Side-chain replacements in a nanobody modelled against the kinase BtrW

The nanobody covers a largely hydrophobic patch on the serine/threonine-protein kinase BtrW from Planctomycetota, where a helix meets neighbouring strands, and reaches along the target's C-terminal tail. Every structure and every effect on binding described here is computed, and none is measured.

Target sequence: MMWSEQAPISLRIFSLPAQLPVVRAAVEKTCELLGFDDQTTGQVVLSVDEALTNIIKHAYKSACDRPIEIELSVLETEALPALRISLRDYGCWVDPSLIRSRDLHDIRPGGLGVHIMKNCMDSVDYRQADGGGTLLTMTKNLPVQAREA

Starting binder: QVQLVESGGGLVQAGDSLTLSCAASGRTSDVHYMGWFRQHPGKEREFVASILRFFGVKYYADSVKGRFTISRDDVKNMVYLQMNSLKPEDTAVYYCAASLRARRSSGPDGYNYWGQGTQVTVSS

The predicted pose of the binder on its target:
């Protein structure tokens, strides 16, 4: 039993845009080590970028001194294993039912970000977190083993 | 630069369990995943199981899923294959393999290093 290999990777940053490239690098490397191709890695990174931007701009109203907690793990289900990325903020809860495509006449940054995440990831789930704030959980199925010649 | 040595093969009866071990030595820090293949007489090597170093993600061929378990001890550079509920159809030479590539493969061409193999024979 290799217990430490299943332990999540946790990052805690502030809502300072200068720190976001560090999160992107961690996510990108995680995808690389899990065997995702470049296109899929790009989709995951883009989704994390949009999620982080939404937290800073909307949950924290561009405050730069609020905590953001990120967790990277592998979710092992009976169907397919998946990379699980969770983001926790301590701002105002944003009910995702209030973000509808019809209510976003133009591609606005906030609405476009949620749309991008749902198109790029296999699941996107927003929940009110215990103790305040929002817990966003996204998953991306690990690559299916390709047949080789 | 990486050497793999299998052990634990032998003769067992159908329904028995057996554990194969693979010791890795050399420049193992660049190894991204390891796996087990098997070769039935007169056939090509076929994929059995693999384990990714990162997060310990495991993959199995359909024919062994639920009966075999792959595991890894990264500190000892060991990979194990626990084989339960063995059938005569599991009779083969079992090979340990290692890959330097992050992208996993089910085919033998995706693996850079191979052991010499260990015979498993399951009598009915």
């Amino acid at each position: 039993m290799m217990w430490s290999e299943q332990a999540p990777i946790s990052l805690r940053i502030f809502s300072l845009p200068a720190q976001l490239p560090v999160v992107r690098a961690a996510v990108e490397k995680t995808c690389e080590l899990l065997g995702f191709d470049d296109q899929t890695t790009g989709q995951v990174v883009l989704s994390v970028d949009e999620a982080l931007t939404n937290i800073i701009k909307h949950a924290y109203k561009s405050a730069c001194d609020r905590p953001i907690e990120i967790e990277l793990s592998v979710l092992e289900t009976e169907a397919l294993p998946a990379l699980r990325i969770s983001l926790r903020d301590y701002g105002c809860w944003v009910d995702p039912s209030l973000i509808r495509s019809r209510d976003l006449h133009d591609i606005r940054p906030g609405g476009l970000g949620v749309h991008i995440m749902k198109n790029c990831m296999d699941s996107v789930d927003y929940r009110q977190a215990d103790g305040g704030g929002t817990l966003l959980t996204m998953t991306k199925n690990l690559p299916v083993q390709a047949r080789e010649a | 630069q990486v050497q793999l040595v299998e052990s634990g093969g032998g003769l067992v009866q159908a329904g028995d369990s057996l554990t194969l071990s693979c010791a890795a030595s050399g420049r193992t820090s660049d190894v991204h995943y390891m796996g087990w293949f098997r070769q039935h007489p007169g056939k090509e090597r076929e994929f059995v199981a693999s384990i990714l170093r990162f997060f310990g993600v495991k993959y199995y061929a359909d024919s062994v899923k639920g009966r075999f378990t792959i595991s890894r001890d990264d500190v000892k550079n060991m990979v194990y294959l626990q084989m339960n509920s063995l059938k005569p159809e599991d009779t083969a030479v079992y090979y340990c393999a290692a890959s330097l590539r992050a992208r996993r493969s089910s085919g033998p061409d995706g693996y850079n290093y191979w052991g010499q193999g260990t015979q498993v024979t399951v009598s009915s």

Numbering runs sequentially along each chain and follows no antibody scheme. At the start, the binder's CDR2 places Leu52, Phe54, Phe55 and Val57 on the patch, while Arg104, Ser105 and Ser106 of CDR3 hydrogen-bond to the tail around target Gln145. Each variant is made from, and compared with, the best design so far, called the parent.

Variant 1. For the K58R, R104L, G107L and D109E variant, the predicted strength of binding grows. In CDR2, Lys58 has no steady contact, whereas Arg58 forms salt bridges with target Glu5 and Glu76 and a backbone hydrogen bond to Glu76. In CDR3, Leu104 exchanges the arginine's contacts with target Gln145 for packing on Val144 and a backbone-to-backbone hydrogen bond with Gln145. Leu107 lies along target Gln145, Ala146 and Arg147, where glycine only grazes Glu148. Binder Glu109 finds no lasting partner. Charge pairing and better coverage of the tail both plausibly help, though their shares cannot be separated. This becomes the parent.

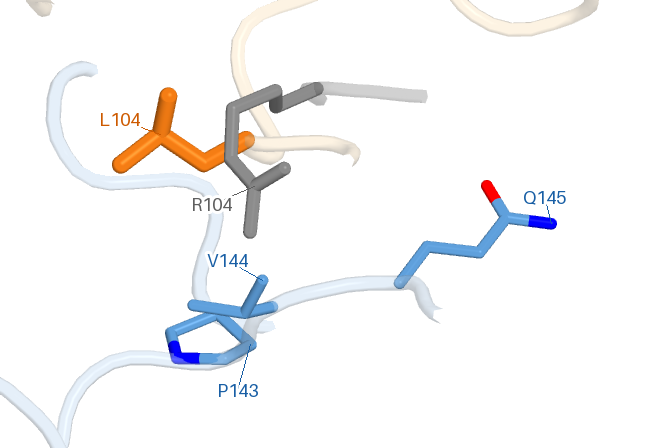
R104L beside target Pro143, Val144 and Gln145, with the old side chain gray, the new one orange and the target's residues blue. Only one of the repeated predictions is pictured each time, with dashes for its possible hydrogen bonds; a bond that most other predictions lack is treated as absent in the text.

Variant 2. A102R in the binder is predicted to give tighter binding than the parent. Ala102 of CDR3 only brushes the end of the target helix, from Glu32 to Gly35. The longer, positively charged arginine reaches Glu32 and forms a salt bridge, the simplest explanation for the gain. The replacement is carried forward.

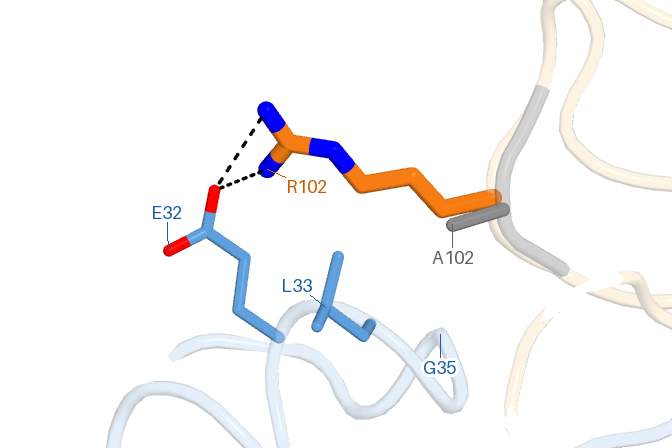
A102R with target Glu32, Leu33 and Gly35.

Variant 3. There is reason to expect that V57A with S105G makes binding much weaker. In the parent, binder Val57 packs against target Val74, Pro81 and Leu142, and binder Ser105 hydrogen-bonds to the backbone of Gln145. The variant yields no reliable pose, so its contacts cannot be read. Shortening both side chains may loosen the hold on patch and tail together. The parent stays.

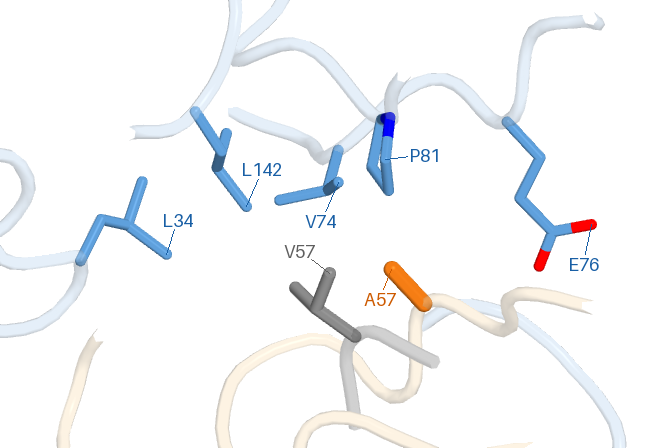
V57A with target Val74, Pro81 and Leu142 among the surrounding residues.

Variant 4. If G56E is made, the binder is predicted to bind less well. Gly56 of CDR2 sits at the edge of the contact, near target Gln6 and Glu76, and the glutamate only skims Glu5 and Glu76. A negative charge may be unwelcome beside these acidic residues, or the loop may need glycine's backbone freedom. The replacement is dropped.

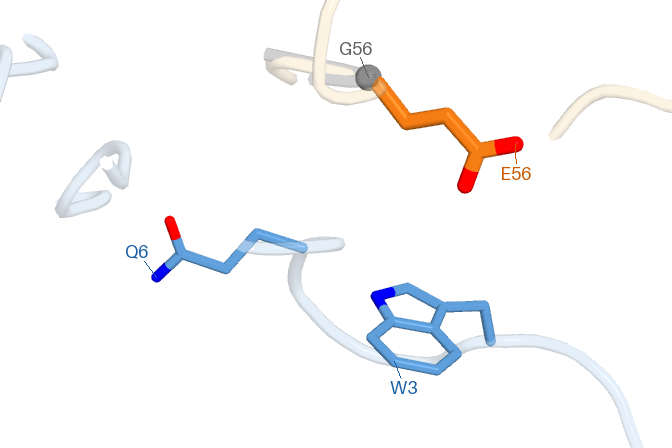
G56E near target Trp3 and Gln6.

Variant 5. With F54I and G56S, predicted binding weakens. The ring of binder Phe54 spans target Ile9, Thr30, Leu33 and Leu34, and isoleucine keeps only Leu33. Ser56 scarcely reaches the target. Binder Phe55 picks up Thr30 and Leu34, but Leu52 leaves Leu34, Val57 leaves Leu142, and Arg102 comes close to the like-charged target Lys29. Poorer filling of the patch is a reasonable cause, although the loss of Gly56 may again contribute. Neither replacement is kept.

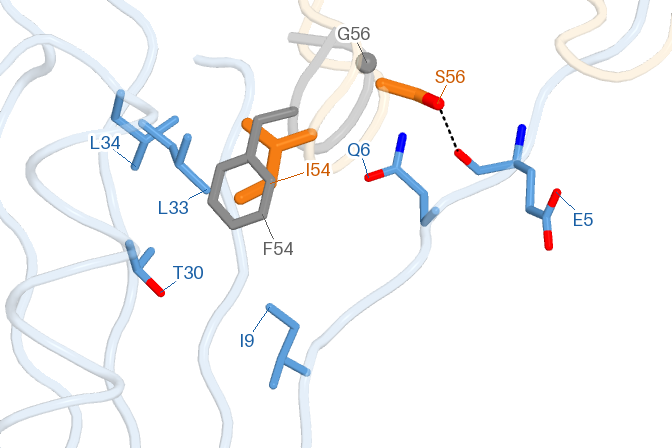
F54I and G56S with target Glu5, Gln6, Ile9, Thr30, Leu33 and Leu34.

Variant 6. Y33I and S106T in the binder: predicted to be a better binder than the parent. Position 33 in CDR1 makes no steady contact as either residue, and Thr106 repeats the serine's hydrogen bonds to the backbone of target Gln145. Binder Ser105 gains a hydrogen bond to Gln145, while Arg102 loses its salt bridge to Glu32, which suggests that this bridge is dispensable. The contacts do not clearly explain the gain, though β-branched threonine might steady an extended backbone. Both replacements pass into the new parent.

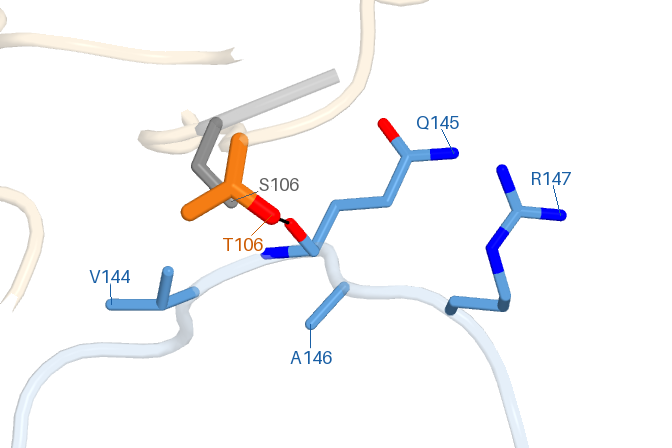
S106T alongside target Val144, Gln145, Ala146 and Arg147.

Variant 7. There is reason to expect that V57L weakens binding. Leucine retains the valine's contacts with target Val74, Pro81 and Leu142 and adds Glu76. Binder Phe55 gains Thr30 and Leu34, while Tyr59 loses target Leu80. The site appears to be sized for valine, so that a longer side chain disturbs its neighbours even as it touches more of the target. Val57 is retained.

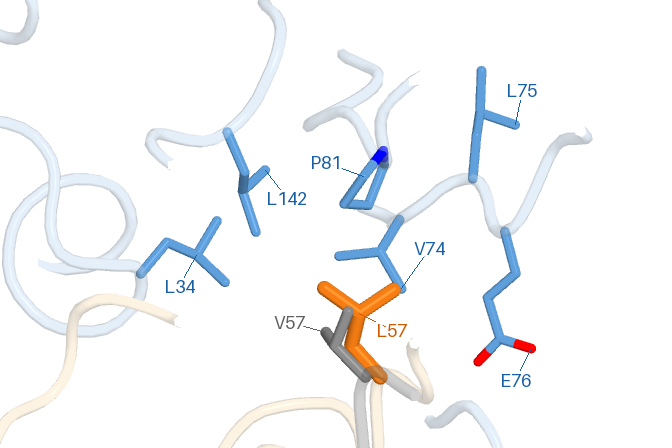
V57L with target Val74, Glu76, Pro81 and Leu142 among the surrounding residues.

Variant 8. If R58K, R102V, T106S and L107G are made, the binder is expected to bind far less well. Lys58 holds neither target Glu5 nor Glu76, Gly107 loses the packing along the tail, and Ser106 rests on Gln145 without the threonine's hydrogen bonds. Val102 touches target Leu33, as the arginine does. The pose shifts, and new contacts from binder Phe47, Ser50 and Tyr59 to the tail come with lost packing on target Pro8, Leu80 and Pro81. The result fits Arg58 and Leu107 serving as anchors, without isolating either. The parent stands.

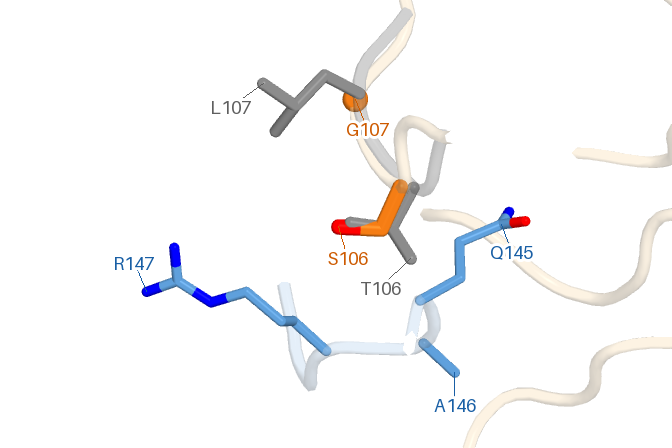
T106S and L107G by target Gln145, Ala146 and Arg147, with the old binder laid onto the new pose.

Variant 9. For the F55Q and R101Q variant, the computed strength of binding shrinks sharply. Binder Phe55 lies across target Pro8, Ile9, Leu72, Ser73 and Val74, whereas the polar glutamine packs on Trp3 and forms a backbone hydrogen bond with it. The adjacent Phe54 also loses target Ile9, Thr30 and Leu33. In CDR3, Gln101 lacks the arginine's hydrogen bond to target Gln145. The breakup of the aromatic pair's packing is the more probable cause. The variant is discarded.

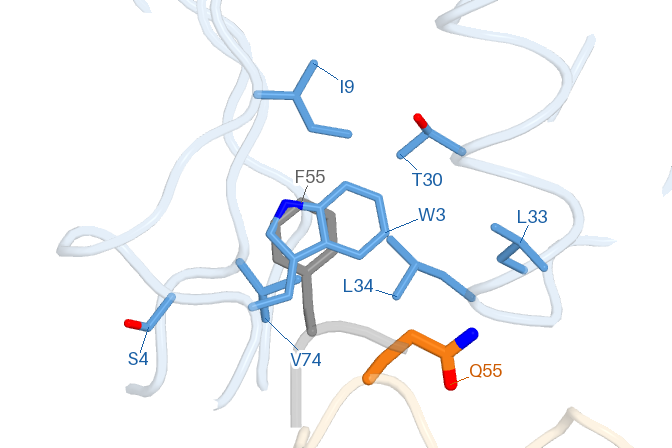
F55Q with target Trp3, Ile9, Val74 and nearby residues.

Variant 10. R103E and S105A are predicted to make a much poorer binder than the parent. Binder Arg103 packs on target Pro143 and Gln145, and glutamate keeps only Pro143. Ala105 touches Gln145 but has no hydroxyl with which to hydrogen-bond. Binder Phe55 and Leu104 gain packing, while Leu52, Arg58 and Tyr59 lose some. A weaker hold on the tail may unsettle the whole interface, and the charge reversal could add to this on a surface with several glutamates. Both replacements are dropped.

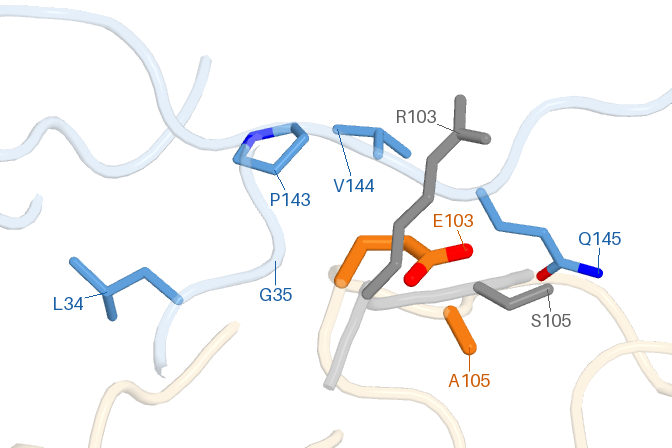
R103E and S105A with target Leu34, Gly35, Pro143, Val144 and Gln145.

Variant 11. There is reason to expect that R53K, F54I, V57I and R102P together make binding much weaker. Binder position 53 has no steady contact before or after. Ile54 keeps target Leu33 and Leu34 but gives up Ile9 and Thr30, and Phe55 again picks up Thr30 and Leu34. Ile57 trades target Leu142 for Gln6. Pro102 touches target Leu33 and Gly35, but may constrain CDR3. The side chains at 54 and 57 remain hydrophobic, which hints that shape matters too. The parent is unchanged.

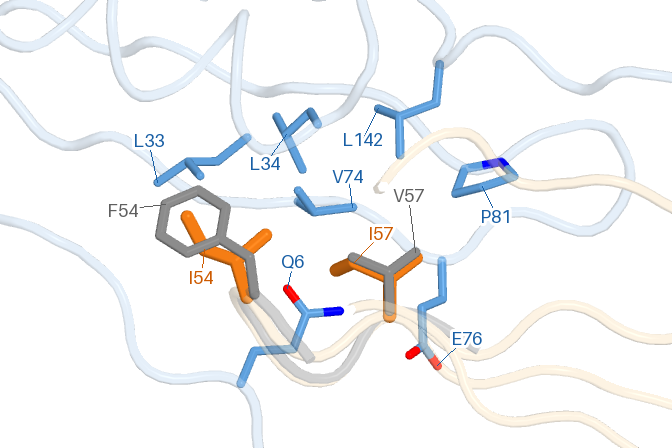
V57I and F54I with target Gln6, Leu33, Leu34, Val74, Pro81 and Leu142.

Variant 12. If R58P and S105G are made, the binder is predicted to bind far worse. Proline has neither a positive charge nor a backbone NH, and Pro58 loses the links to target Glu5 and Glu76, merely grazing Pro81. Gly105 loses the hydrogen bond to target Gln145. Binder Tyr59 also leaves Pro81, and Lys65 and Thr106 lose hydrogen bonds to the backbone of target Glu78 and Gln145, respectively. Polar attachments seem to loosen on both loops at once. Neither replacement is kept.

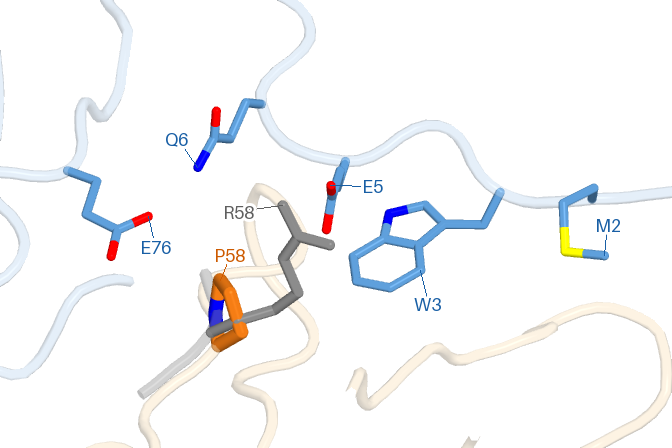
R58P with target Glu5, Glu76 and nearby residues.

Variant 13. For the R53Q, Y59M, R101T and R102M variant, predicted binding declines. Binder Tyr59 covers target Leu80, Pro81 and Val144, and the narrower methionine misses Leu80. Thr101 drops the hydrogen bond to target Gln145, Met102 stays on Leu33, and Gln53 has no steady partner. Binder Ser105 gains a hydrogen bond to the Gln145 backbone, but Arg58 and Leu104 lose packing on Glu76 and Val144. Thinner packing may account for the decline, although no single replacement can be blamed. The parent stays.

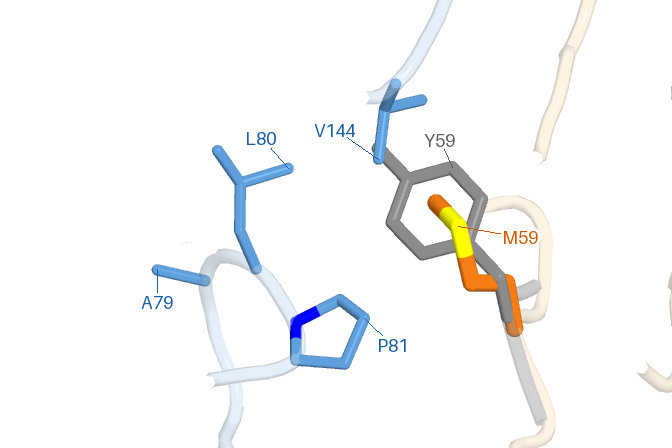
Y59M with target Ala79, Leu80, Pro81 and Val144.

Variant 14. R101K and G110N in the binder: expected to be on par with the parent. Lys101 loses the arginine's hydrogen bond to target Gln145, while Asn110 makes one where glycine hardly touches. Binder Ser105 switches its hydrogen bond to the Gln145 backbone, and Arg103 gains one to the backbone of target Gly35. Either the new bonds compensate or the Arg101 bond contributes little. With no clear gain, the parent is retained.

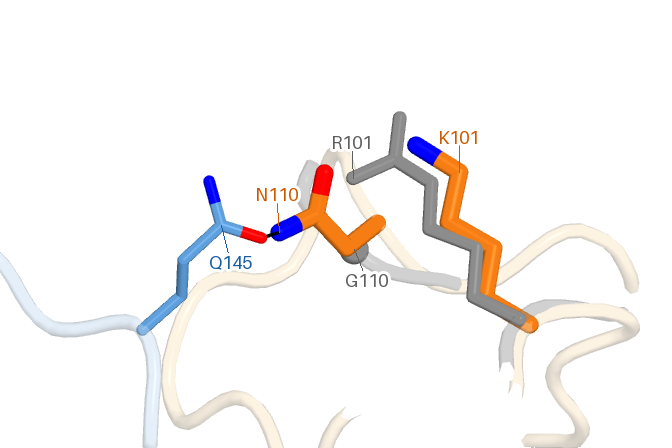
G110N and R101K around target Gln145.

Variant 15. There is reason to expect that F54M, V57Q, R102F and S105Y greatly weaken binding. No trustworthy pose emerges, so only the parent's contacts can guide interpretation. The replacements remove the binder's ring from the target helix, put a polar amide where valine meets target Val74, Pro81 and Leu142, and add bulky rings where the parent touches Leu33 and Gln145. Any of these could contribute. The variant is set aside.

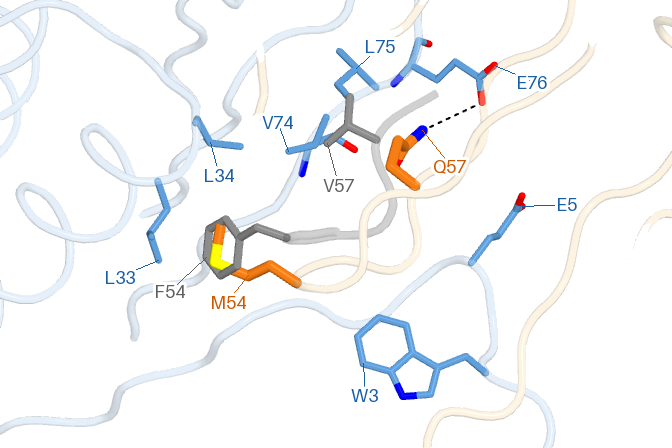
F54M and V57Q with target Leu33, Leu34, Val74, Glu76 and nearby residues.

Variant 16. If G110S is made, the binder is expected to bind about equally well. Like glycine, Ser110 only skirts target Gln145. Binder Ser105 again switches to the Gln145 backbone, and Arg103 exchanges packing on Gln145 for a hydrogen bond to the backbone of target Gly35. This peripheral position seems to tolerate small polar side chains without benefiting from them. The parent stays.

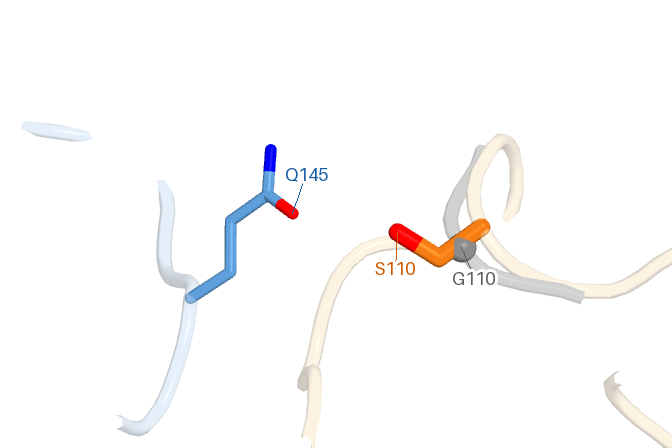
G110S next to target Gln145.

The best design overall is variant 6, which carries Y33I, K58R, A102R, R104L, S106T, G107L and D109E. It is predicted to bind far better than the starting nanobody, with a confidently modelled interface.

Final binder: QVQLVESGGGLVQAGDSLTLSCAASGRTSDVHIMGWFRQHPGKEREFVASILRFFGVRYYADSVKGRFTISRDDVKNMVYLQMNSLKPEDTAVYYCAASLRRRLSTLPEGYNYWGQGTQVTVSS

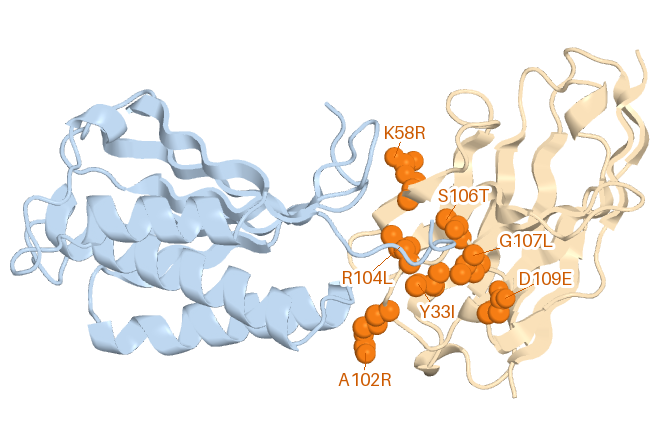
The whole final complex, with the target pale blue, the binder pale orange and the side chains that differ from the start as orange spheres.

On this target, the predictions favor a closely fitted hydrophobic CDR2. Binder Phe54 covers the helix around target Leu33 and Leu34, Phe55 covers the strands at Ile9 and Val74, compact Val57 sits against Pro81 and Leu142, and Tyr59 reaches Leu80. Beside them, the models prefer arginine at binder position 58, facing target Glu5 and Glu76, and glycine at 56.

Along the tail, they favor a CDR3 that pairs with the backbone of target Gln145, with leucines at 104 and 107 for packing, a small hydroxyl-bearing residue at 105 and threonine at 106. Arginine improves on alanine at binder position 102, although its salt bridge does not persist, and position 110 is permissive. The predictions argue against leucine at 57 and glutamate at 56. With less certainty, because these come only in combinations, they also argue against removing the CDR2 rings, replacing Arg58 or Ser105, or reversing the charge at 103.